Designing a minibinder for the bacterial ATP synthase epsilon chain

The binder covers a surface of the bacterial ATP synthase epsilon chain formed by strands and their connecting loops, with both hydrophobic and polar side chains exposed. It is a 66-residue minibinder that meets this target through its second and third helices.

Target sequence: MSVLRVEVVAAEGIAWEGDALSVIARTTEGDIGVLPNHEPMLASLLPCAAEVLTTDGNREVVVLDGGFISVADNRVSLLSPGARIAAEIDLKAAEHELVAAEKRLNAGEIDDETRHHFLRAQAQVKAARMAQGH

Starting binder: MSPIEELREKIKEKVEYYKNNPGNVRAEVERLILEFYMEYGEDFFEDLKELHKEIHEILREYEEER

A model of the two together, with the target as the first chain:
Amino acid sequence: MSVLRVEVVAAEGIAWEGDALSVIARTTEGDIGVLPNHEPMLASLLPCAAEVLTTDGNREVVVLDGGFISVADNRVSLLSPGARIAAEIDLKAAEHELVAAEKRLNAGEIDDETRHHFLRAQAQVKAARMAQGH
Amino acid sequence: MSPIEELREKIKEKVEYYKNNPGNVRAEVERLILEFYMEYGEDFFEDLKELHKEIHEILREYEEER
């Protein structure tokens, strides 16, 4: 039975690794789901709450601050300048950050940095809620 | 030397080193790729797509020789 070997790689090293049944991430071309025997691919990531369904049935959620996804030979590498495990995210702090990011967008600060910050803030709230059963 | 040519050479050097030394060559290659991505940004990414297949062929050959 084929499974995926998943690694989440950040600047300081491997943030998470394990065997998985699937990986869901958001690329610049859209959301993607990776299953075993997926063809080789490389795609840029938006800031997102990546979901890893482990072989023991747990859903691990990792917030990625952009980067890219590399798929080959039943291996999935999520390479990101910053990675945070969902269980480590303070939901109230993430919600406050999202409010601040929304204020910047509503004030007309529409540039790549503002969009990146907004997407990261959304991903953090989503991940934290998923970790708390929401 | 262009960033993508420099990356290719550094990857080959790491793979050669790990033929005779313990370690996780895939993790080291991935960290190197991330370092280049962070330094050179999205404009580099199209070249990285072309190198992706070559990188995995190099790593597959390394694993078969072990």

All structures here are models, and their implications for binding are estimates that no experiment has checked. Each variant is built on the running best, initially the starting binder, and compared with it. Replacements are always in the binder.

Q: Y37, in helix 2, rests on target G67 and F68, and K49, in helix 3, on target L42. What does Y37R+K49W do?

A: It is a much poorer predicted binder. The model cannot place it reliably, so neither replacement can be singled out or explained through contacts.

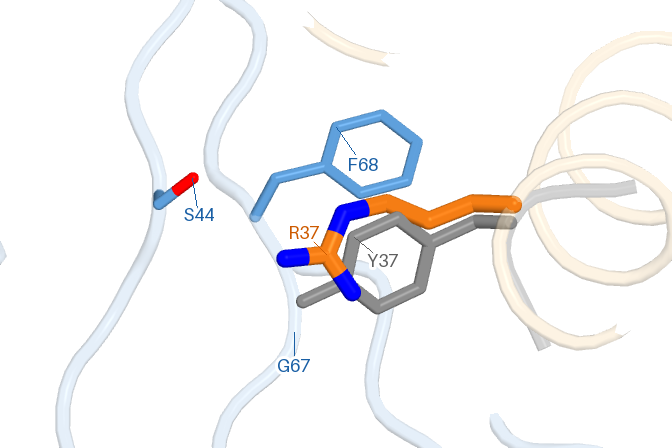
Y37R beside target S44, G67 and F68, with the old side chain gray, the new one orange and target residues blue. Dashes in these pictures mark polar contacts in a single prediction; some don't hold up in repeat predictions, and the text doesn't count them.

Q: L34, in helix 2, lies against target V9, A10, L79 and S80. How does L34I compare?

A: It ranks lower. I34 loses S80, although binder R31 gains a hydrogen bond to the target's A11 backbone. Isoleucine branches closer to the backbone and may fit this hollow less well.

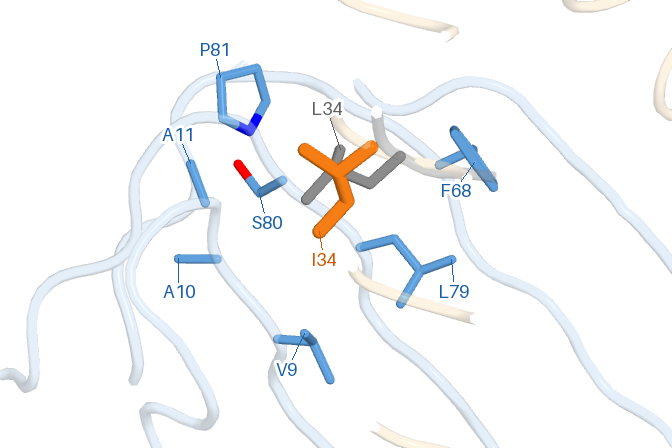
L34I among target V9, A10, L79 and S80.

Q: E30, in helix 2, hydrogen-bonds to target S77 and touches L79, close to the similarly charged E7. What follows from E30R?

A: The result is a predicted loss. R30 forms a salt bridge with target E7 and still touches S77, but the hydrogen bond and L79 contact disappear. The charge pairing apparently cannot make up for the altered fit.

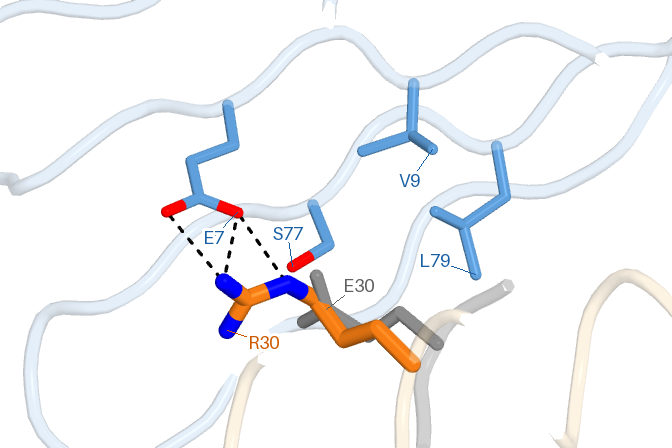
E30R near target E7, S77 and L79.

Q: L48, in helix 3, contacts target L42 and F68. What about L48K?

A: This is expected to hurt, and no dependable binding position emerges. Putting a charge against two hydrophobic side chains is a plausible cause.

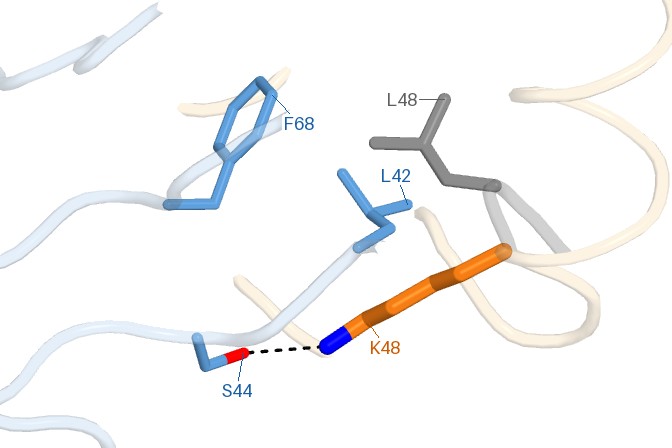
L48K beside target L42 and F68.

Q: A27, in helix 2, only grazes target I14. How does A27L fare?

A: It is a better predicted binder and becomes the running best. L27 reaches target V9 and I14, probably covering hydrophobic surface that alanine is too short to bury.

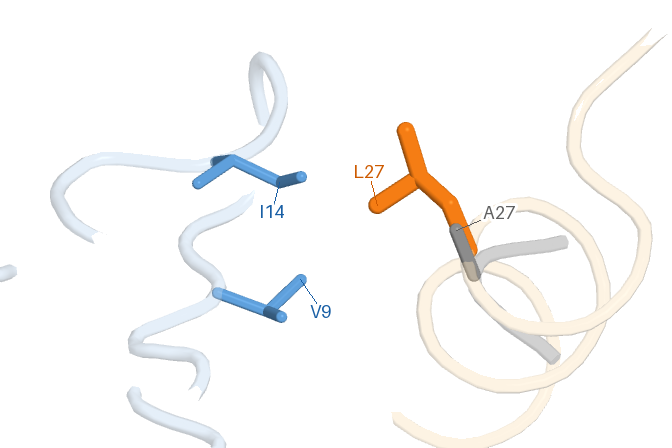
A27L beside target V9 and I14.

Q: L34 now touches target A10, L79 and S80, and K49 touches target L42. What happens with L34W+K49W?

A: The predicted loss is large, and the binder's placement is uncertain. Bulky tryptophans may crowd the interface. Both variants containing K49W fall sharply, but it is never tested alone.

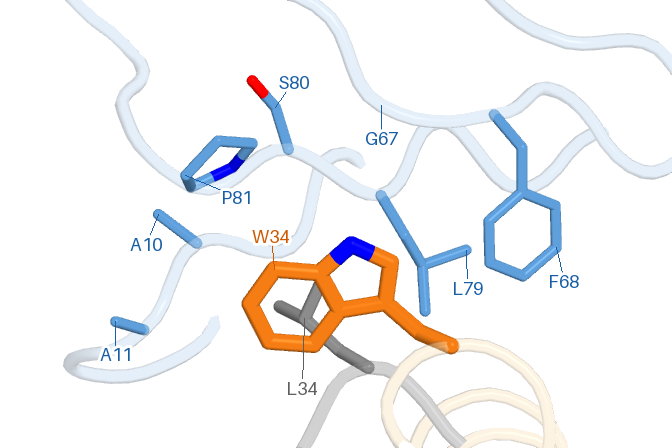
L34W near target A10, L79 and S80.

Q: Y37 spans target G67 and F68. Where does Y37L rank?

A: Lower. L37 keeps only target F68, while binder I33 and L48 both lose F68 and I33 shifts to target L79. The ring probably covers the exposed glycine and supports neighboring packing in a way leucine cannot.

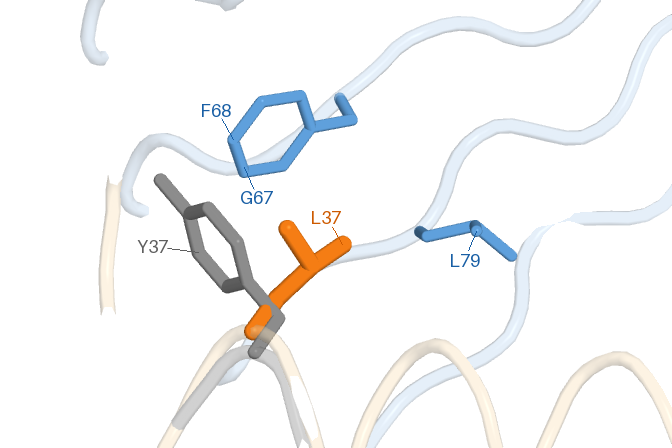
Y37L beside target G67, F68 and L79.

Q: R60, in helix 3, forms a salt bridge with target D73. What is the effect of R60K?

A: Predicted binding is essentially unchanged, and the running best stays. K60 scarcely reaches D73, suggesting that this bridge contributes little.

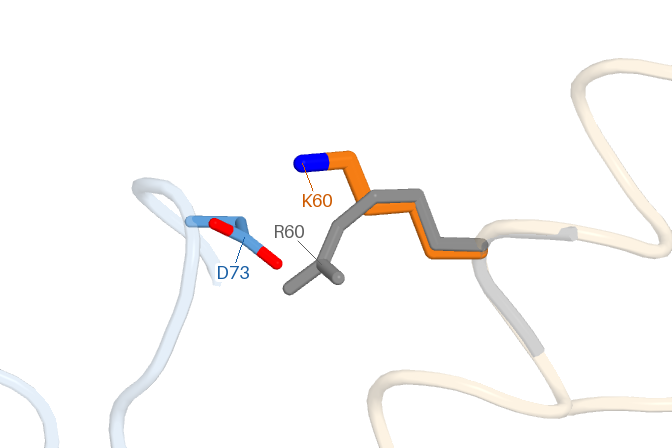
R60K near target D73.

Q: E30 contacts target S77 and L79 near E7, while R60 pairs with target D73. How does E30L+R60G do?

A: It is a poorer predicted binder. L30 touches S77 and L79 without the hydrogen bond, G60 makes no lasting contact, and binder R26 gains a salt bridge with target E7. Either a poorer fit at 30 or glycine loosening the helix could be responsible.

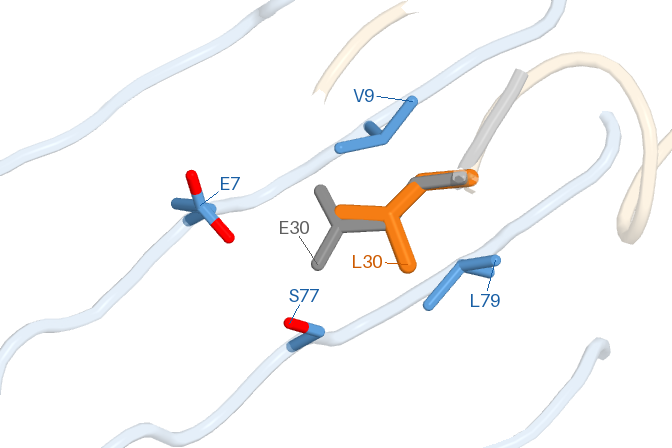
E30L near target E7, S77 and L79.

Q: E63, in helix 3, makes a salt bridge with target R75. What does E63Q bring?

A: The ranking holds about level, so E63 remains. Neutral Q63 has no persistent target contact, which suggests this peripheral bridge is also dispensable.

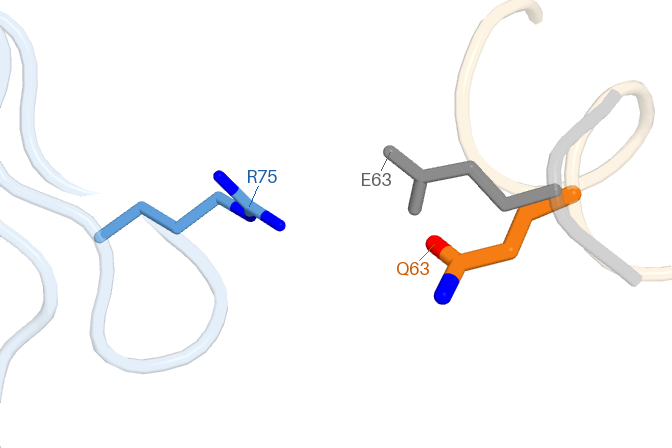
E63Q near target R75.

Q: Y37 still lies across target G67 and F68. What about Y37I?

A: It is expected to hurt. I37 touches only F68, and binder I33 again trades target F68 for L79. New hydrogen bonds from binder E42 to target S44 and binder H56 to target D73 apparently do not offset losing the ring.

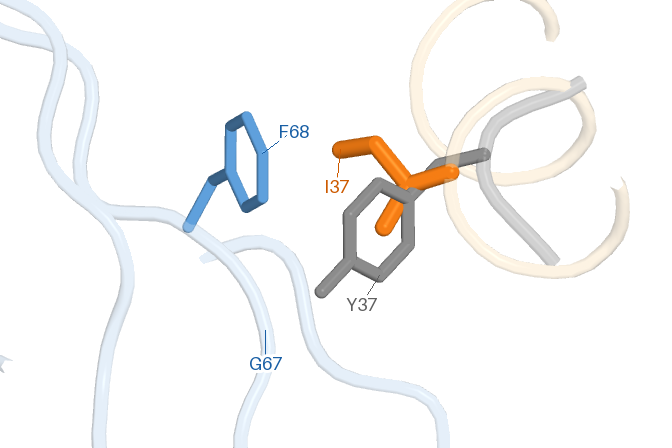
Y37I beside target G67 and F68.

Q: Binder E42, in helix 3, just brushes target S44. How does E42K compare?

A: There is no clear predicted change, and it is not kept. K42 makes no stable contact, while binder H52 gains target M41 and binder K49 loses target L42. Charge at this edge position seems to matter little.

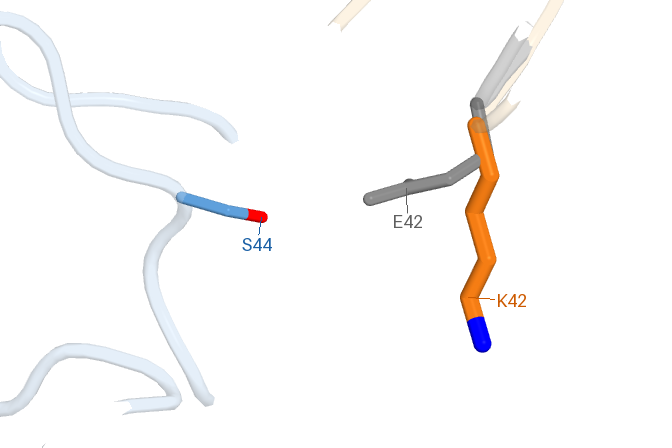
E42K near target S44.

Q: L27 covers target V9 and I14. What comes of L27R?

A: It ranks about the same, and leucine stays. R27 gives up V9, keeps I14 and forms a salt bridge with target E17. Binder L34 and M38 pick up target V9 and A11, respectively. Either long side chain seems able to serve here.

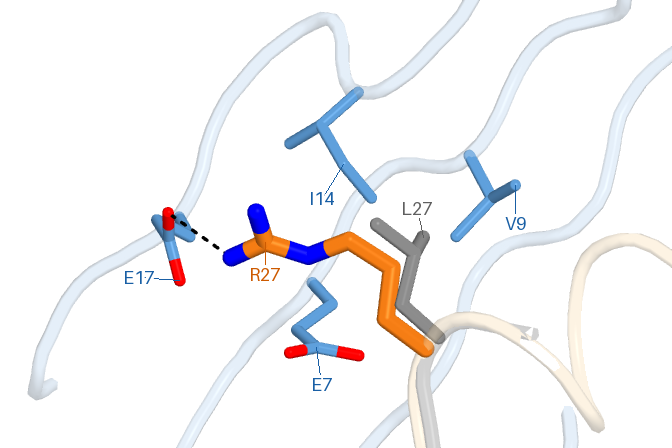
L27R among target V9, I14 and E17.

Q: F45, in helix 3, sits against target L42, A43, S44 and F68. Where does F45I land?

A: It ranks higher and becomes the running best. I45 touches only F68, but binder Y37 gains target P81 and binder H52 gains target M41. The smaller side chain may let both helices settle more closely.

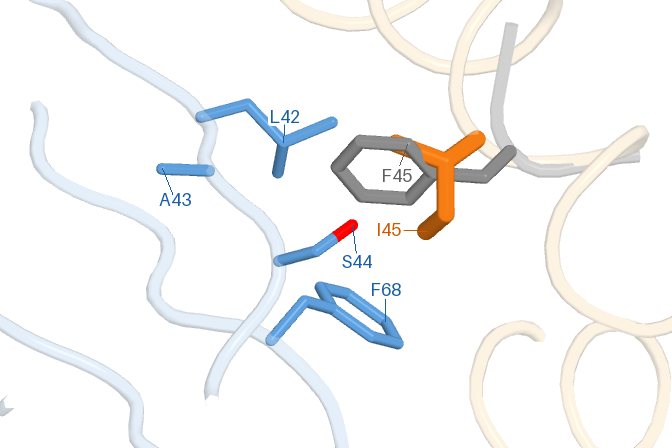
F45I beside target L42, A43, S44 and F68.

Q: R31, in helix 2, skims target V9, A11 and E12, while Y37 contacts target G67, F68 and P81. What does R31V+Y37E do?

A: It ranks far lower. V31 remains marginal and E37 keeps only F68, although binder I45 gains target L42. Exchanging the ring for a charge is the likelier cause, given the other results at 37, but R31V may contribute.

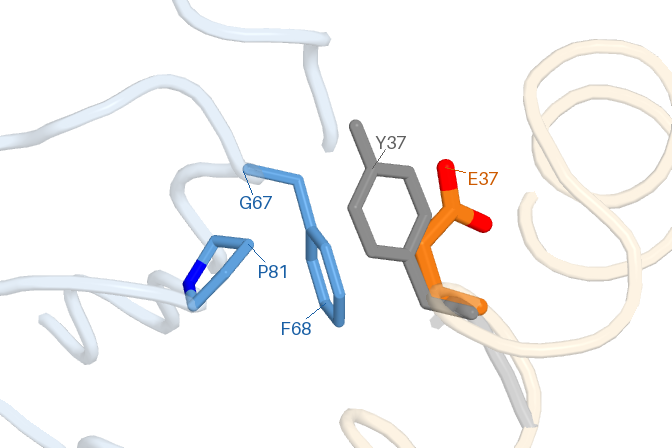
Y37E near target G67, F68 and P81.

Q: I45 contacts only target F68. How does I45Y fare?

A: It brings a predicted loss. Y45 touches target L42, A43, S44 and F68 and hydrogen-bonds to the L42 and S44 backbone, while binder I33 gains target L79. Both aromatics tried here trail isoleucine despite touching more, perhaps because their bulk hinders seating elsewhere.

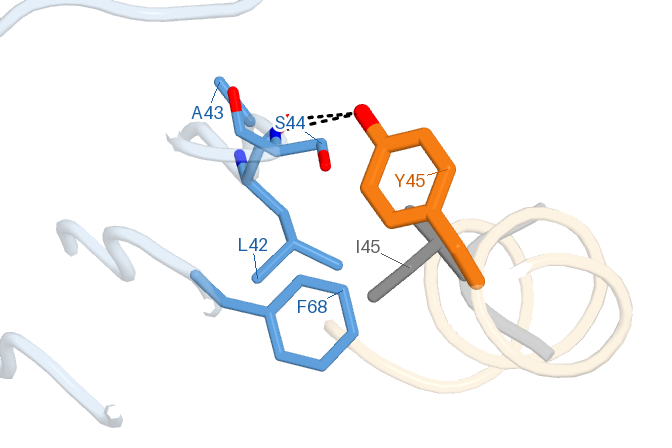
I45Y beside target L42, A43, S44 and F68.

Q: E30 retains its hydrogen bond to target S77 and its contact with L79, near E7. What about E30I?

A: This is a much poorer predicted binder. I30 touches target V9, S77 and L79, and binder I33 gains L79. The hydrogen bond is lost and early branching may fit awkwardly, but the contacts do not explain so large a drop.

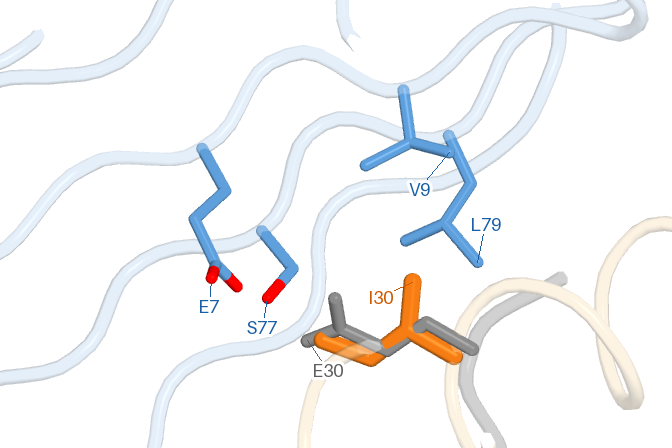
E30I among target E7, V9, S77 and L79.

Q: R26, in helix 2, leans on the likewise positive target R75, and E30 contacts target S77 and L79 near E7. What follows from R26N+E30M?

A: The prediction is roughly unchanged, and the pair is not adopted. N26 touches R75, and M30 touches S77 and L79 without a hydrogen bond. Removing two like-charge pairings may offset that loss, or flexible methionine may simply fit. The two replacements cannot be judged separately.

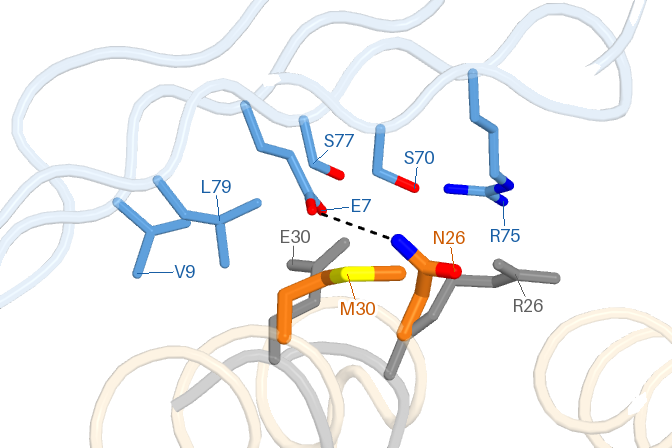
R26N+E30M near target E7, R75, S77 and L79.

Q: Binder E42 now hydrogen-bonds to target S44, and K49 rests on target L42. How does E42T+K49M do?

A: It yields a large predicted gain and becomes the running best. T42 only grazes S44, while M49 keeps the L42 contact. Binder I33, L34 and Y37 gain target L79, P81 and G66, respectively. Uncharged methionine plausibly suits the leucine better and helps the interface close, though the credit belongs to the pair.

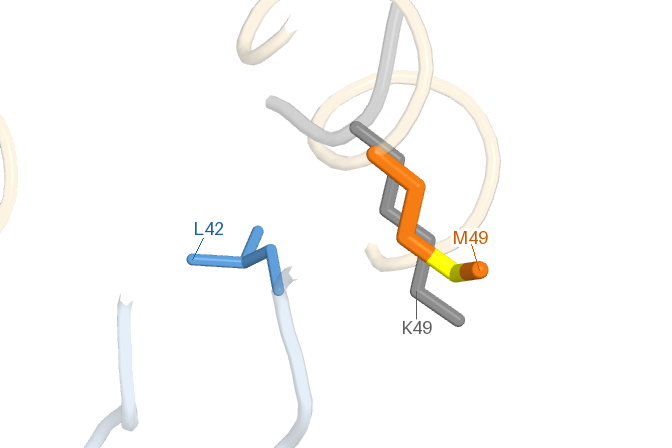
K49M beside target L42.

The best design overall carries A27L+E42T+F45I+K49M. It ranks far above the starting binder, and its interface is modeled with confidence.

Final binder: MSPIEELREKIKEKVEYYKNNPGNVRLEVERLILEFYMEYGTDFIEDLMELHKEIHEILREYEEER

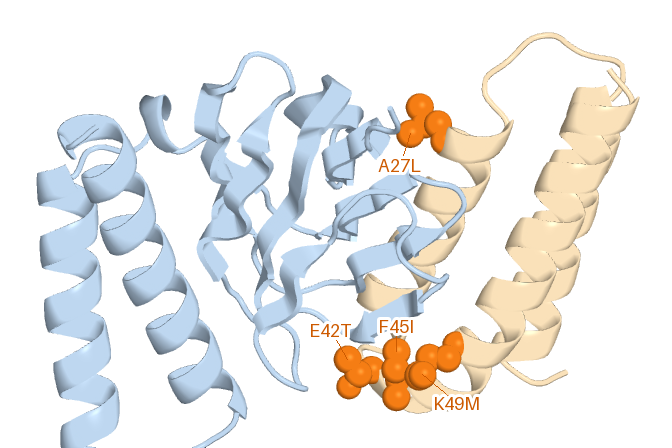
The final complex, with the target pale blue, the binder pale orange and side chains that differ from the start as orange spheres.

The predictions favor a largely hydrophobic interface around target F68, L42 and L79, carried by binder I33, L34, Y37, I45, L48 and M49. They favor leucine at 34 and 48, and tyrosine at 37, which in the final model covers target G66 through F68 and P81 and hydrogen-bonds to the G67 backbone. Position 45 prefers compact isoleucine, position 27 a long side chain reaching target I14, and position 49 methionine, as tested alongside T42. At 30, no alternative improves on glutamate bonded to target S77. Binder M38, H52 and H56 also meet the target but are untested.

The predictions argue against aliphatic replacements at 37, aromatics at 45, isoleucine at 30 or 34, arginine at 30 and lysine at 48. Tryptophan at 34 or 49 and charge at 37 are suspect, though seen only in combinations. Salt bridges at 60 and 63 appear optional, and close hydrophobic fit seems to matter more than additional contacts.